Antibody Fv variants against a DM2 domain-containing protein

The target was a DM2 domain-containing protein from Petrosaviidae, possibly a single domain of it, with this sequence: MAECPKKVASLIDLANLPTTLREFVGQSQISRLGCFIRVWSYIKDHNLQDQNNKNLVNCDDKLKSILLGKPQVDLAELPMLIKLHFPTEPKR

The starting binder was an antibody Fv: VH: EVQLVQSGAEVKKPGSSVKVSCKASGYSSDYYYVHWVRQAPGQGLEWIGEIFPYVGDTKYNQKFKDRATLTVDKSTSTAYMELSSLRSEDTAVYYCARISSLLSSNAFGVWGQGTLVTVSS VL: DIQMTQSPSSVSASVGDRVTITCKASQSISDALAWYQQKPGKSPKLLIYRASTLASGVPSRFSDSGSGTDFTLTISSLQPEDFATYFCQQIYSDIITFGGGTKVEIK

Here is the predicted structure of the unmutated complex.
Amino acid sequence: MAECPKKVASLIDLANLPTTLREFVGQSQISRLGCFIRVWSYIKDHNLQDQNNKNLVNCDDKLKSILLGKPQVDLAELPMLIKLHFPTEPKR
Amino acid sequence: EVQLVQSGAEVKKPGSSVKVSCKASGYSSDYYYVHWVRQAPGQGLEWIGEIFPYVGDTKYNQKFKDRATLTVDKSTSTAYMELSSLRSEDTAVYYCARISSLLSSNAFGVWGQGTLVTVSS
Amino acid sequence: DIQMTQSPSSVSASVGDRVTITCKASQSISDALAWYQQKPGKSPKLLIYRASTLASGVPSRFSDSGSGTDFTLTISSLQPEDFATYFCQQIYSDIITFGGGTKVEIK
């Protein structure tokens, strides 16, 4: 399954992953990239980048719910925080 | 800290295009904006635009919007600036630059060494 | 676009002199101002960001005062290595603009 986890996807108003990008990226990378793009679109649409440093995101309540409750995150942290919503190892 | 290493000097004819590369070292470089700035001989600094490499989102100074194209190759951590329809006034040193990591600022703490582009007939 | 007006365009000074350079923004940019030093043939080097914070390794003889629209870079006691061109930059807007530069020359 190569999709954004439901909790992340429910952030909404997501732009579809471009078809050309999907063709050049593997299935698991597409899932994580697709989730990142959805979170990115949310951040841009809600003007959540910090005015003094656009590499920083000031999280609203919805973002906090999927980013370990962090009030602020670096864009470089997002891939890892999003990865936490994916199954890592086959364990019950 | 990351280093930005740019391609070598170029001599171009009017009407042609140039593509300058900027290779980043270090991990996580895809998650930081890369900016492009130029400086004509004896002149000040002029911002061309920015790209967020992981997504490929760009923003341009309106002056360059129709002639400049910013791209990235994530597999090599290399950003590119292409400027088309070159004229003599495009003769300048072209820099890539990056916002310093976690400083509370959009200031450019990391710069490439510059690439001289000379446009002459 | 936010226009940055820098003055003077050049300063002739001696080692030990106090040098001041001004930068004026066409609208308030709060503290979103940076200063760069550039020596001939070299890339710009960040000196000050957020109007008052020295970048790592920058000597304390460099300082900035001001906020909003009017900013002043001061070199309290000019050293031989300080002869360079200095640029201000506003980073308030997504569209980045720089001042025209101030060349500090040996007298």
């Amino acid at each position: 399954m190569a999709e954004c986890p439901k909790k992340v996807a429910s952030l909404i108003d997501l732009a579809n992953l471009p078809t050309t990008l999907r063709e050049f990226v593997g299935q698991s990378q597409i899932s994580r990239l697709g989730c990142f793009i959805r979170v990115w679109s949310y951040i841009k649409d809600h003007n959540l980048q910090d005015q003094n440093n656009k590499n920083l995101v000031n999280c609203d309540d919805k973002l906090k719910s999927i980013l370990l409750g962090k009030p602020q995150v670096d864009l470089a942290e997002l891939p890892m925080l999003i990865k936490l919503h994916f199954p890592t190892e086959p364990k019950r | 800290e990351v280093q930005l290493v740019q391609s070598g000097a170029e001599v171009k004819k009017p009407g042609s295009s140039v593509k300058v590369s900027c290779k980043a070292s270090g991990y996580s470089s895809d998650y930081y904006y890369v900016h492009w700035v130029r400086q004509a001989p004896g002149q000040g600094l002029e911002w061309i635009g920015e790209i967020f490499p992981y997504v490929g989102d760009t923003k341009y100074n309106q002056k360059f919007k129709d002639r400049a194209t910013l791209t990235v190759d994530k597999s090599t951590s290399t950003a590119y600036m292409e400027l088309s329809s070159l004229r003599s006034e495009d003769t300048a040193v072209y820099y890539c630059a990056r916002i310093s990591s976690l400083l509370s600022s959009n200031a450019f703490g990391v710069w490439g060494q510059g690439t001289l582009v000379t446009v002459s007939s | 676009d936010i226009q940055m007006t820098q003055s003077p365009s050049s300063v002739s000074a001696s080692v030990g002199d106090r040098v001041t350079i001004t930068c004026k923004a066409s609208q308030s940019i709060s503290d979103a101002l940076a200063w760069y030093q550039q020596k001939p043939g070299k890339s710009p080097k960040l000196l000050i960001y957020r109007a008052s914070t020295l970048a790592s390794g920058v000597p304390s003889r460099f300082s900035d005062s001001g906020s909003g629209t009017d900013f002043t870079l001061t070199i309290s006691s000019l050293q031989p290595e300080d002869f360079a061109t200095y640029f201000c930059q506003q980073i308030y807007s997504d569209i980045i603009t720089f001042g025209g530069g101030t060349k500090v020359e040996i007298k």

Residues are numbered sequentially along each chain, not by an antibody scheme. On the target, the site combined a largely hydrophobic helical face (L33, F36, W40, K44, L75, A76, P79) with a polar loop (Q49 and Q51 through N55) and the strand residues L56 and D74. In the starting model, heavy CDR1 and CDR2 covered the helical face, heavy CDR3 followed the loop, and heavy E50 and light D94 formed salt bridges with target K54. All structures, and every gain or loss in binding, were computed rather than measured.

The first variant was heavy S101Y, and predicted binding held steady. Neither serine nor the much larger tyrosine made a stable target contact from this CDR3 position. Some contacts shifted elsewhere, with no net benefit, and the start remained the running best.

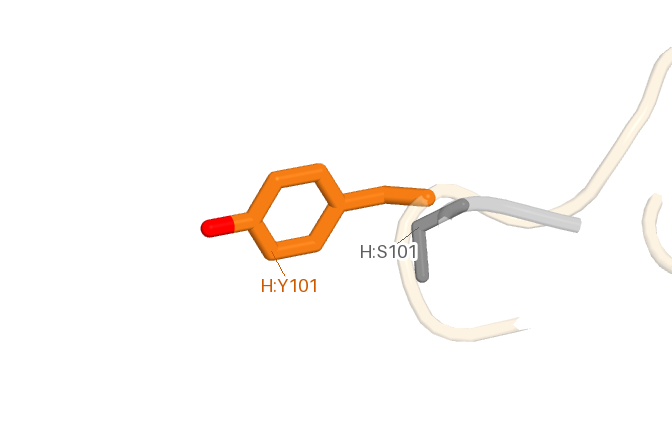
Heavy S101Y is shown with the old side chain gray and the new one orange; target residues, blue in close-ups, are too distant to appear here. These views use one predicted model apiece and draw its polar contacts as dashes; the discussion ignores those that don't recur across predictions.

With the start as the baseline, heavy D57I lowered predicted affinity. The CDR2 aspartate had lain against target W40 and hydrogen-bonded to it. Isoleucine cannot make that bond, a plausible cost, although the variant could not be placed reliably. It was set aside.

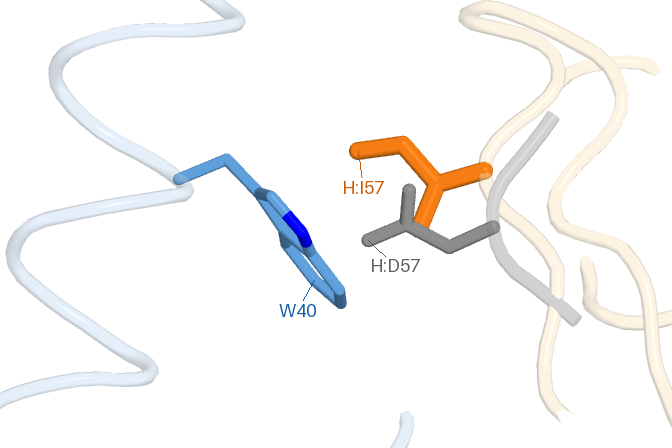
Heavy D57I is shown beside target W40.

In this binder, heavy Y33M/S105N reduced modelled binding and was dropped. Heavy Y33, in CDR1, had contacted target W40 and K54 and hydrogen-bonded to Q49, while heavy S105 had shared a backbone hydrogen bond with target N52. Methionine lacks both ring and hydroxyl, but the new pose was uncertain and the two substitutions could not be separated.

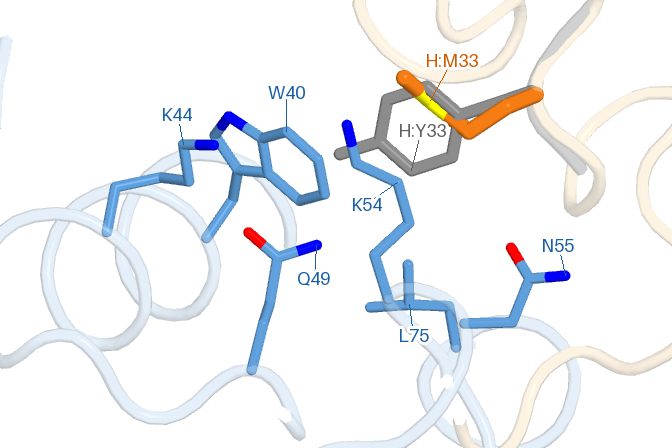
Heavy Y33M is overlaid on the earlier pose, near target W40, Q49 and K54.

For heavy Y32R/S104N, predicted binding was higher. Heavy Y32 had rested against target N55 and A76; arginine kept the N55 contact and added a salt bridge to target D74. Heavy 104 only grazed the target loop as either residue. The new charge pair seemed the likelier explanation, though this variant alone could not establish that. Both substitutions entered the running best.

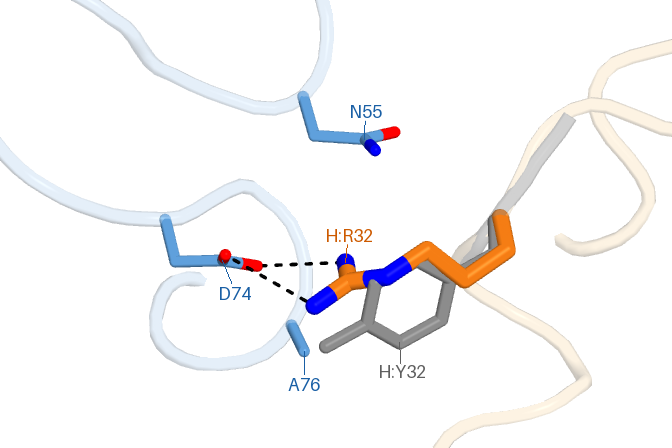
Heavy Y32R is shown with target N55, D74 and A76.

Next came light I96R, and binding rose in the model. The CDR3 isoleucine had no stable target contact, and arginine merely brushed target K54. Elsewhere, heavy N104 gained a hydrogen bond to target N53, while heavy S105 lost its bond to target N52 and heavy N106 its packing against target K54. These shifts did not clearly explain the gain. The arginine was carried forward.

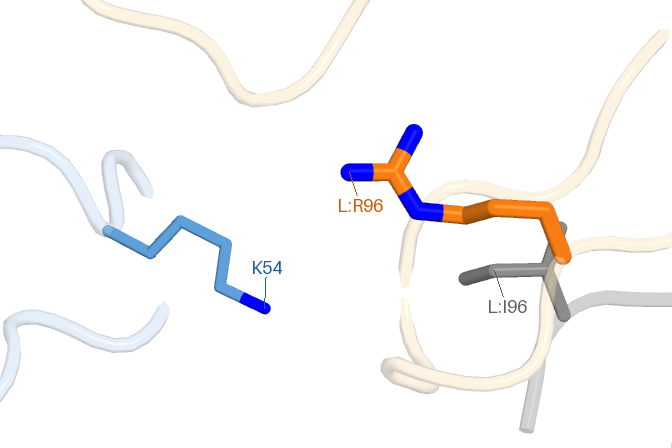
Light I96R is shown beside target K54.

Against that running best, heavy I99Q sharply lowered predicted affinity. This CDR3 isoleucine had leaned on target K54, whose long aliphatic stem can suit a nonpolar neighbour. A polar amide may have fitted poorly there, but no dependable pose emerged to show it. Isoleucine stayed.

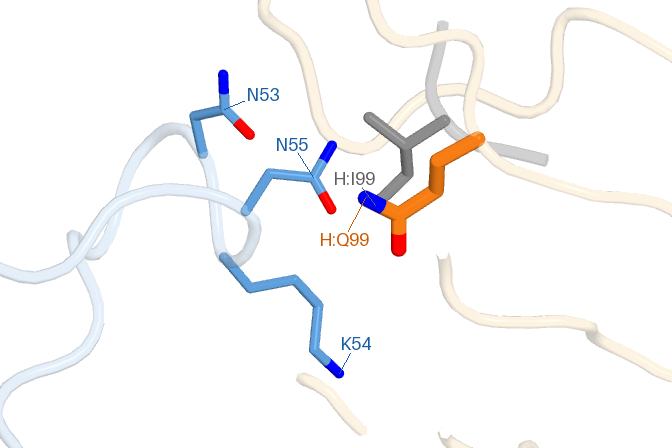
Heavy I99Q is shown with target N53, K54 and N55.

The pair heavy Y33E/Y54W greatly reduced computed binding and was discarded. It put an acid in place of the ring contacting target W40 and K54, and enlarged the CDR2 ring lying on target L33 and F36. Lost packing, crowding or both could have been responsible; the resulting complex was too uncertain to tell.

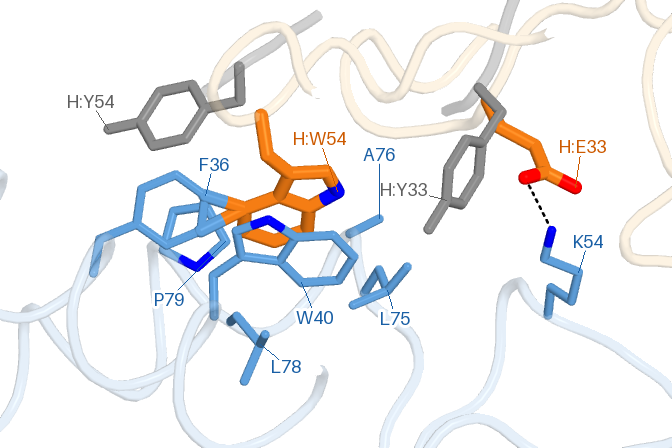
Heavy Y33E/Y54W is shown among target residues including F36, W40, K54 and L75.

For heavy Y33R, predicted binding was far lower, and this time the position was changed alone. Arginine could not be positioned with confidence. Presumably it replaced the tyrosine's packing and hydrogen bonding poorly, and it may also have been repelled by target K54. Tyrosine was retained.

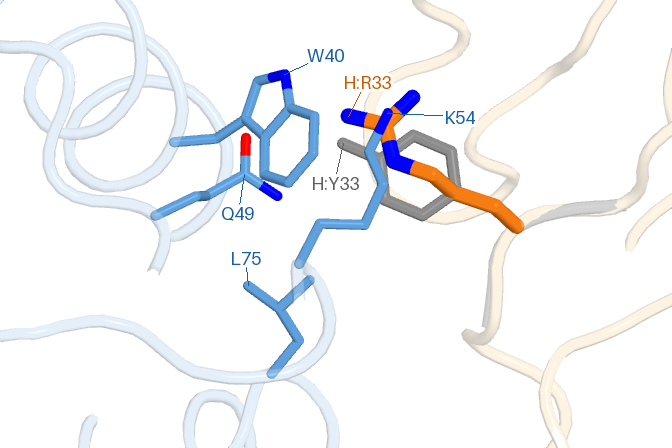
Heavy Y33R is overlaid on the earlier pose, with target W40, Q49, K54 and L75.

Heavy Y54F was tried next, and modelled binding rose. Phenylalanine lay against target L33 and F36 just as tyrosine had, so the hydroxyl appeared dispensable. Elsewhere, a salt bridge between heavy D57 and target K44, present in the preceding best model, disappeared. The contacts offered no clear reason for the improvement, and heavy F54 joined the running best.

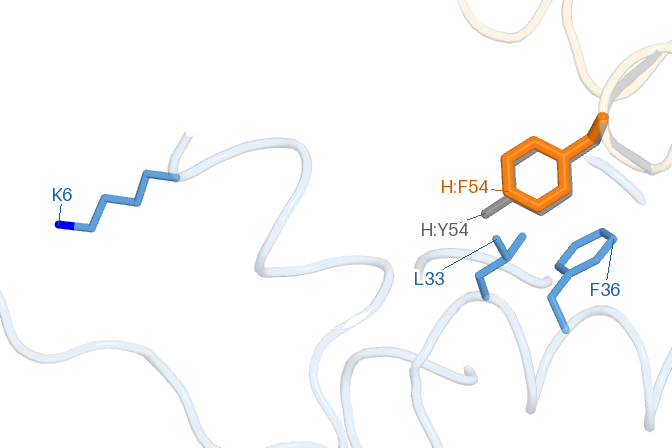
Heavy Y54F is shown with target K6, L33 and F36.

From this baseline, heavy R32Y/L103Q lowered predicted affinity and was not kept. The restored tyrosine touched target N55, D74 and A76, but offered D74 a hydrogen bond in place of the salt bridge. Glutamine preserved the backbone hydrogen bond from heavy 103 to target N53, while heavy D57 lost its packing against target W40. The neutral ring may have been a poorer partner for the acid, though the glutamine could also have contributed.

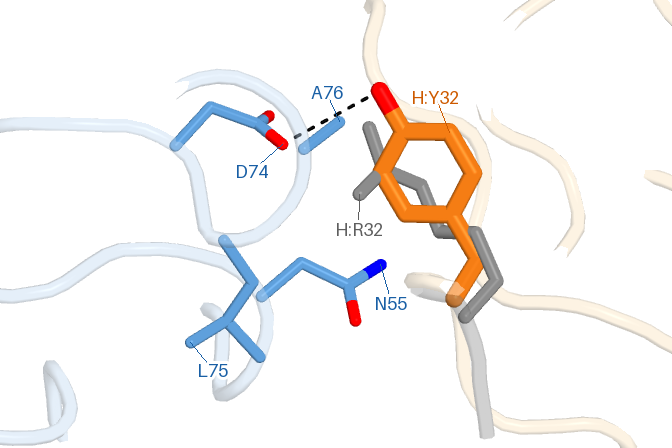
Heavy R32Y is shown with target N55, D74, L75 and A76.

In the same background, heavy R32E/S105T greatly reduced modelled binding. Glutamate lost the salt bridge, scarcely reached target N55, and would be expected to repel target D74. Threonine only skimmed target N52 and N53, without the backbone bond to N52 that serine had regained in the running best. Either loss could have mattered, and neither substitution was kept.

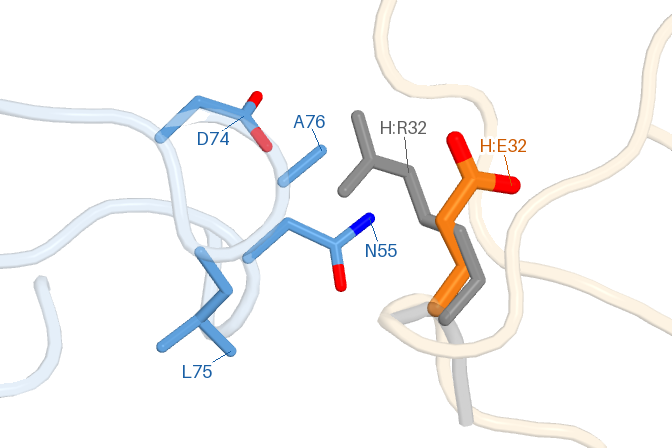
Heavy R32E is shown near target N55, D74, L75 and A76.

For heavy D30L/L103I, predicted binding was higher. Heavy 30, in CDR1, made no lasting target contact as aspartate or leucine. At heavy 103, the backbone hydrogen bond to target N53 gave way to a glancing touch. The contacts did not account for the gain, and an effect on loop shape or overall charge was only a possibility. This variant became the running best.

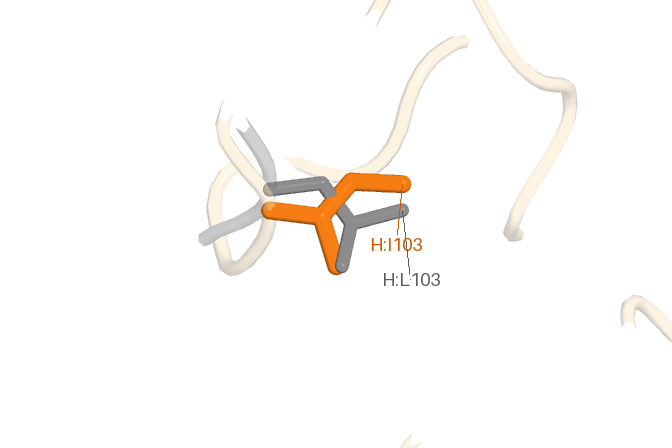
Heavy L103I is shown with no target residue near enough to draw.

With heavy S32 in place of arginine, the substitution R32S, computed binding dropped steeply. Serine hydrogen-bonded to target N55 but could not replace the salt bridge to D74. Hydrogen bonds from heavy Y33 to target K44 and from heavy N104 to target N53 also vanished. This isolated the value of arginine, which stayed; together with the tyrosine and glutamate variants, it suggested a need for both reach and positive charge.

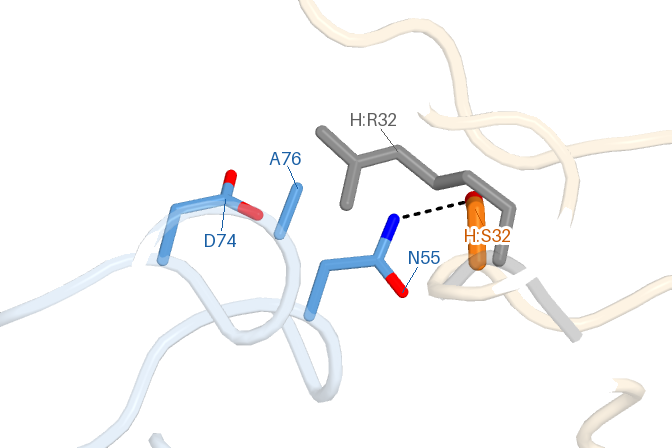
Heavy R32S is shown with target N55, D74 and A76.

Relative to the running best, heavy Y31D/light R96E lowered predicted affinity by a wide margin. The CDR1 tyrosine had spanned target F36, A76 and P79, whereas aspartate reached only A76. Light E96 lost the arginine's faint contact with target K54, and heavy Y33 lost its bond to target K44. A small acid seemed ill suited to that hydrophobic patch, but the pair also removed a previously favourable arginine. Both substitutions were rejected.

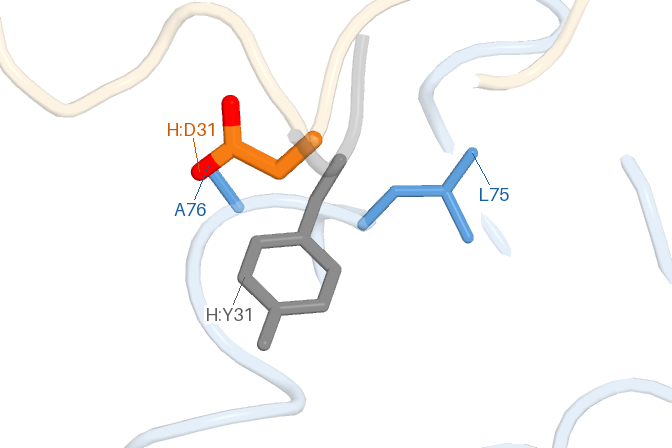
Heavy Y31D is shown with target L75 and A76, the old binder overlaid on the new pose.

In this binder, heavy F54E left predicted binding essentially unchanged. Glutamate still lay against target L33 and F36, perhaps through its methylene groups. Such tolerance argued against a strict need for an aromatic or nonpolar residue here. The running best kept phenylalanine.

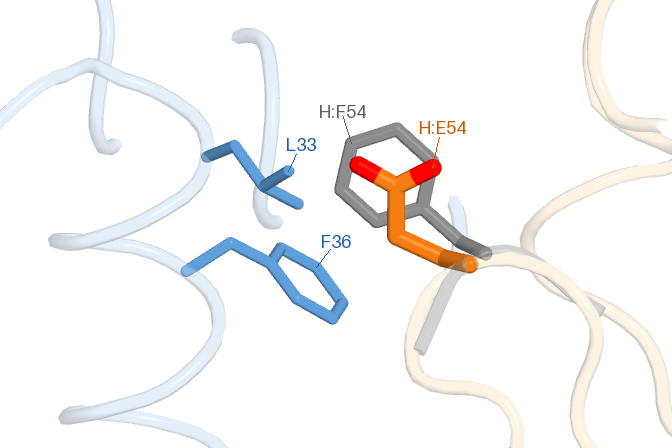
Heavy F54E is shown with target L33 and F36.

For heavy F52V/S105Y, modelled binding was much lower. The CDR2 phenylalanine had bridged target F36, W40 and L75, while valine reached only W40. Tyrosine at heavy 105 made fuller contact with target N52 than serine had, but light R50 lost its contact with that residue and heavy N104 its bond to target N53. Reduced hydrophobic coverage and a disturbed loop interface were both plausible causes. The pair was dropped.

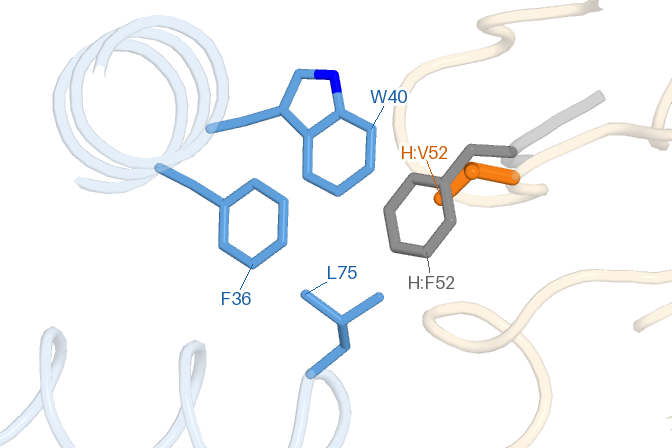
Heavy F52V is shown with target F36, W40 and L75.

Heavy Y33V was tried, and predicted binding fell sharply. Tyrosine had hydrogen-bonded to target K44 and Q49 and rested on K54; valine made no stable contact. The heavy E50 salt bridge to target K54 went too, as did packing of heavy F52 on target L75 and heavy D57 on target W40. The tyrosine therefore appeared to support its neighbours as well, and it stayed.

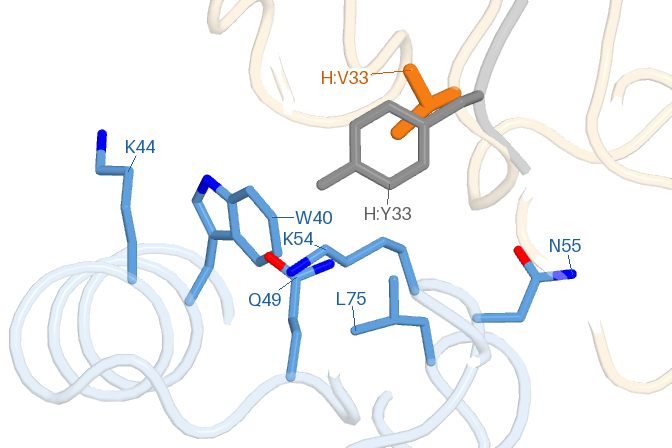
Heavy Y33V is shown among target residues including W40, K44, Q49 and K54.

The best design overall carried heavy D30L/Y32R/Y54F/L103I/S104N and light I96R. It was predicted to bind far better than the start, with a confidently modelled interface. Its sequence was: VH: EVQLVQSGAEVKKPGSSVKVSCKASGYSSLYRYVHWVRQAPGQGLEWIGEIFPFVGDTKYNQKFKDRATLTVDKSTSTAYMELSSLRSEDTAVYYCARISSLINSNAFGVWGQGTLVTVSS VL: DIQMTQSPSSVSASVGDRVTITCKASQSISDALAWYQQKPGKSPKLLIYRASTLASGVPSRFSDSGSGTDFTLTISSLQPEDFATYFCQQIYSDIRTFGGGTKVEIK

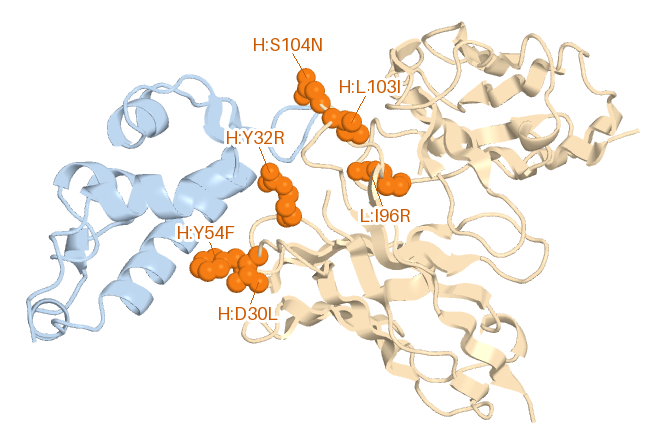
The final complex is shown with the target pale blue, the binder pale orange and the side chains that differ from the start as orange spheres.

For this target, the predictions most clearly favoured tyrosine at heavy 33, arginine at heavy 32 facing target D74, and nonpolar isoleucine at heavy 99 against target K54. They also preferred a hydrogen-bonding aspartate at heavy 57 beside target W40, and arginine at light 96 for less obvious reasons. Aromatic rings at heavy 31 and 52 appeared to suit the helical face, though that evidence came from paired substitutions. Heavy E50 and light D94 paired with target K54, and heavy N106 held the target loop's backbone, but none of these was varied. Heavy 54 and 101 allowed some latitude. The models argued against replacing heavy Y33, removing or reversing the charge at heavy 32, making heavy 99 polar, or shrinking the rings at heavy 31 and 52.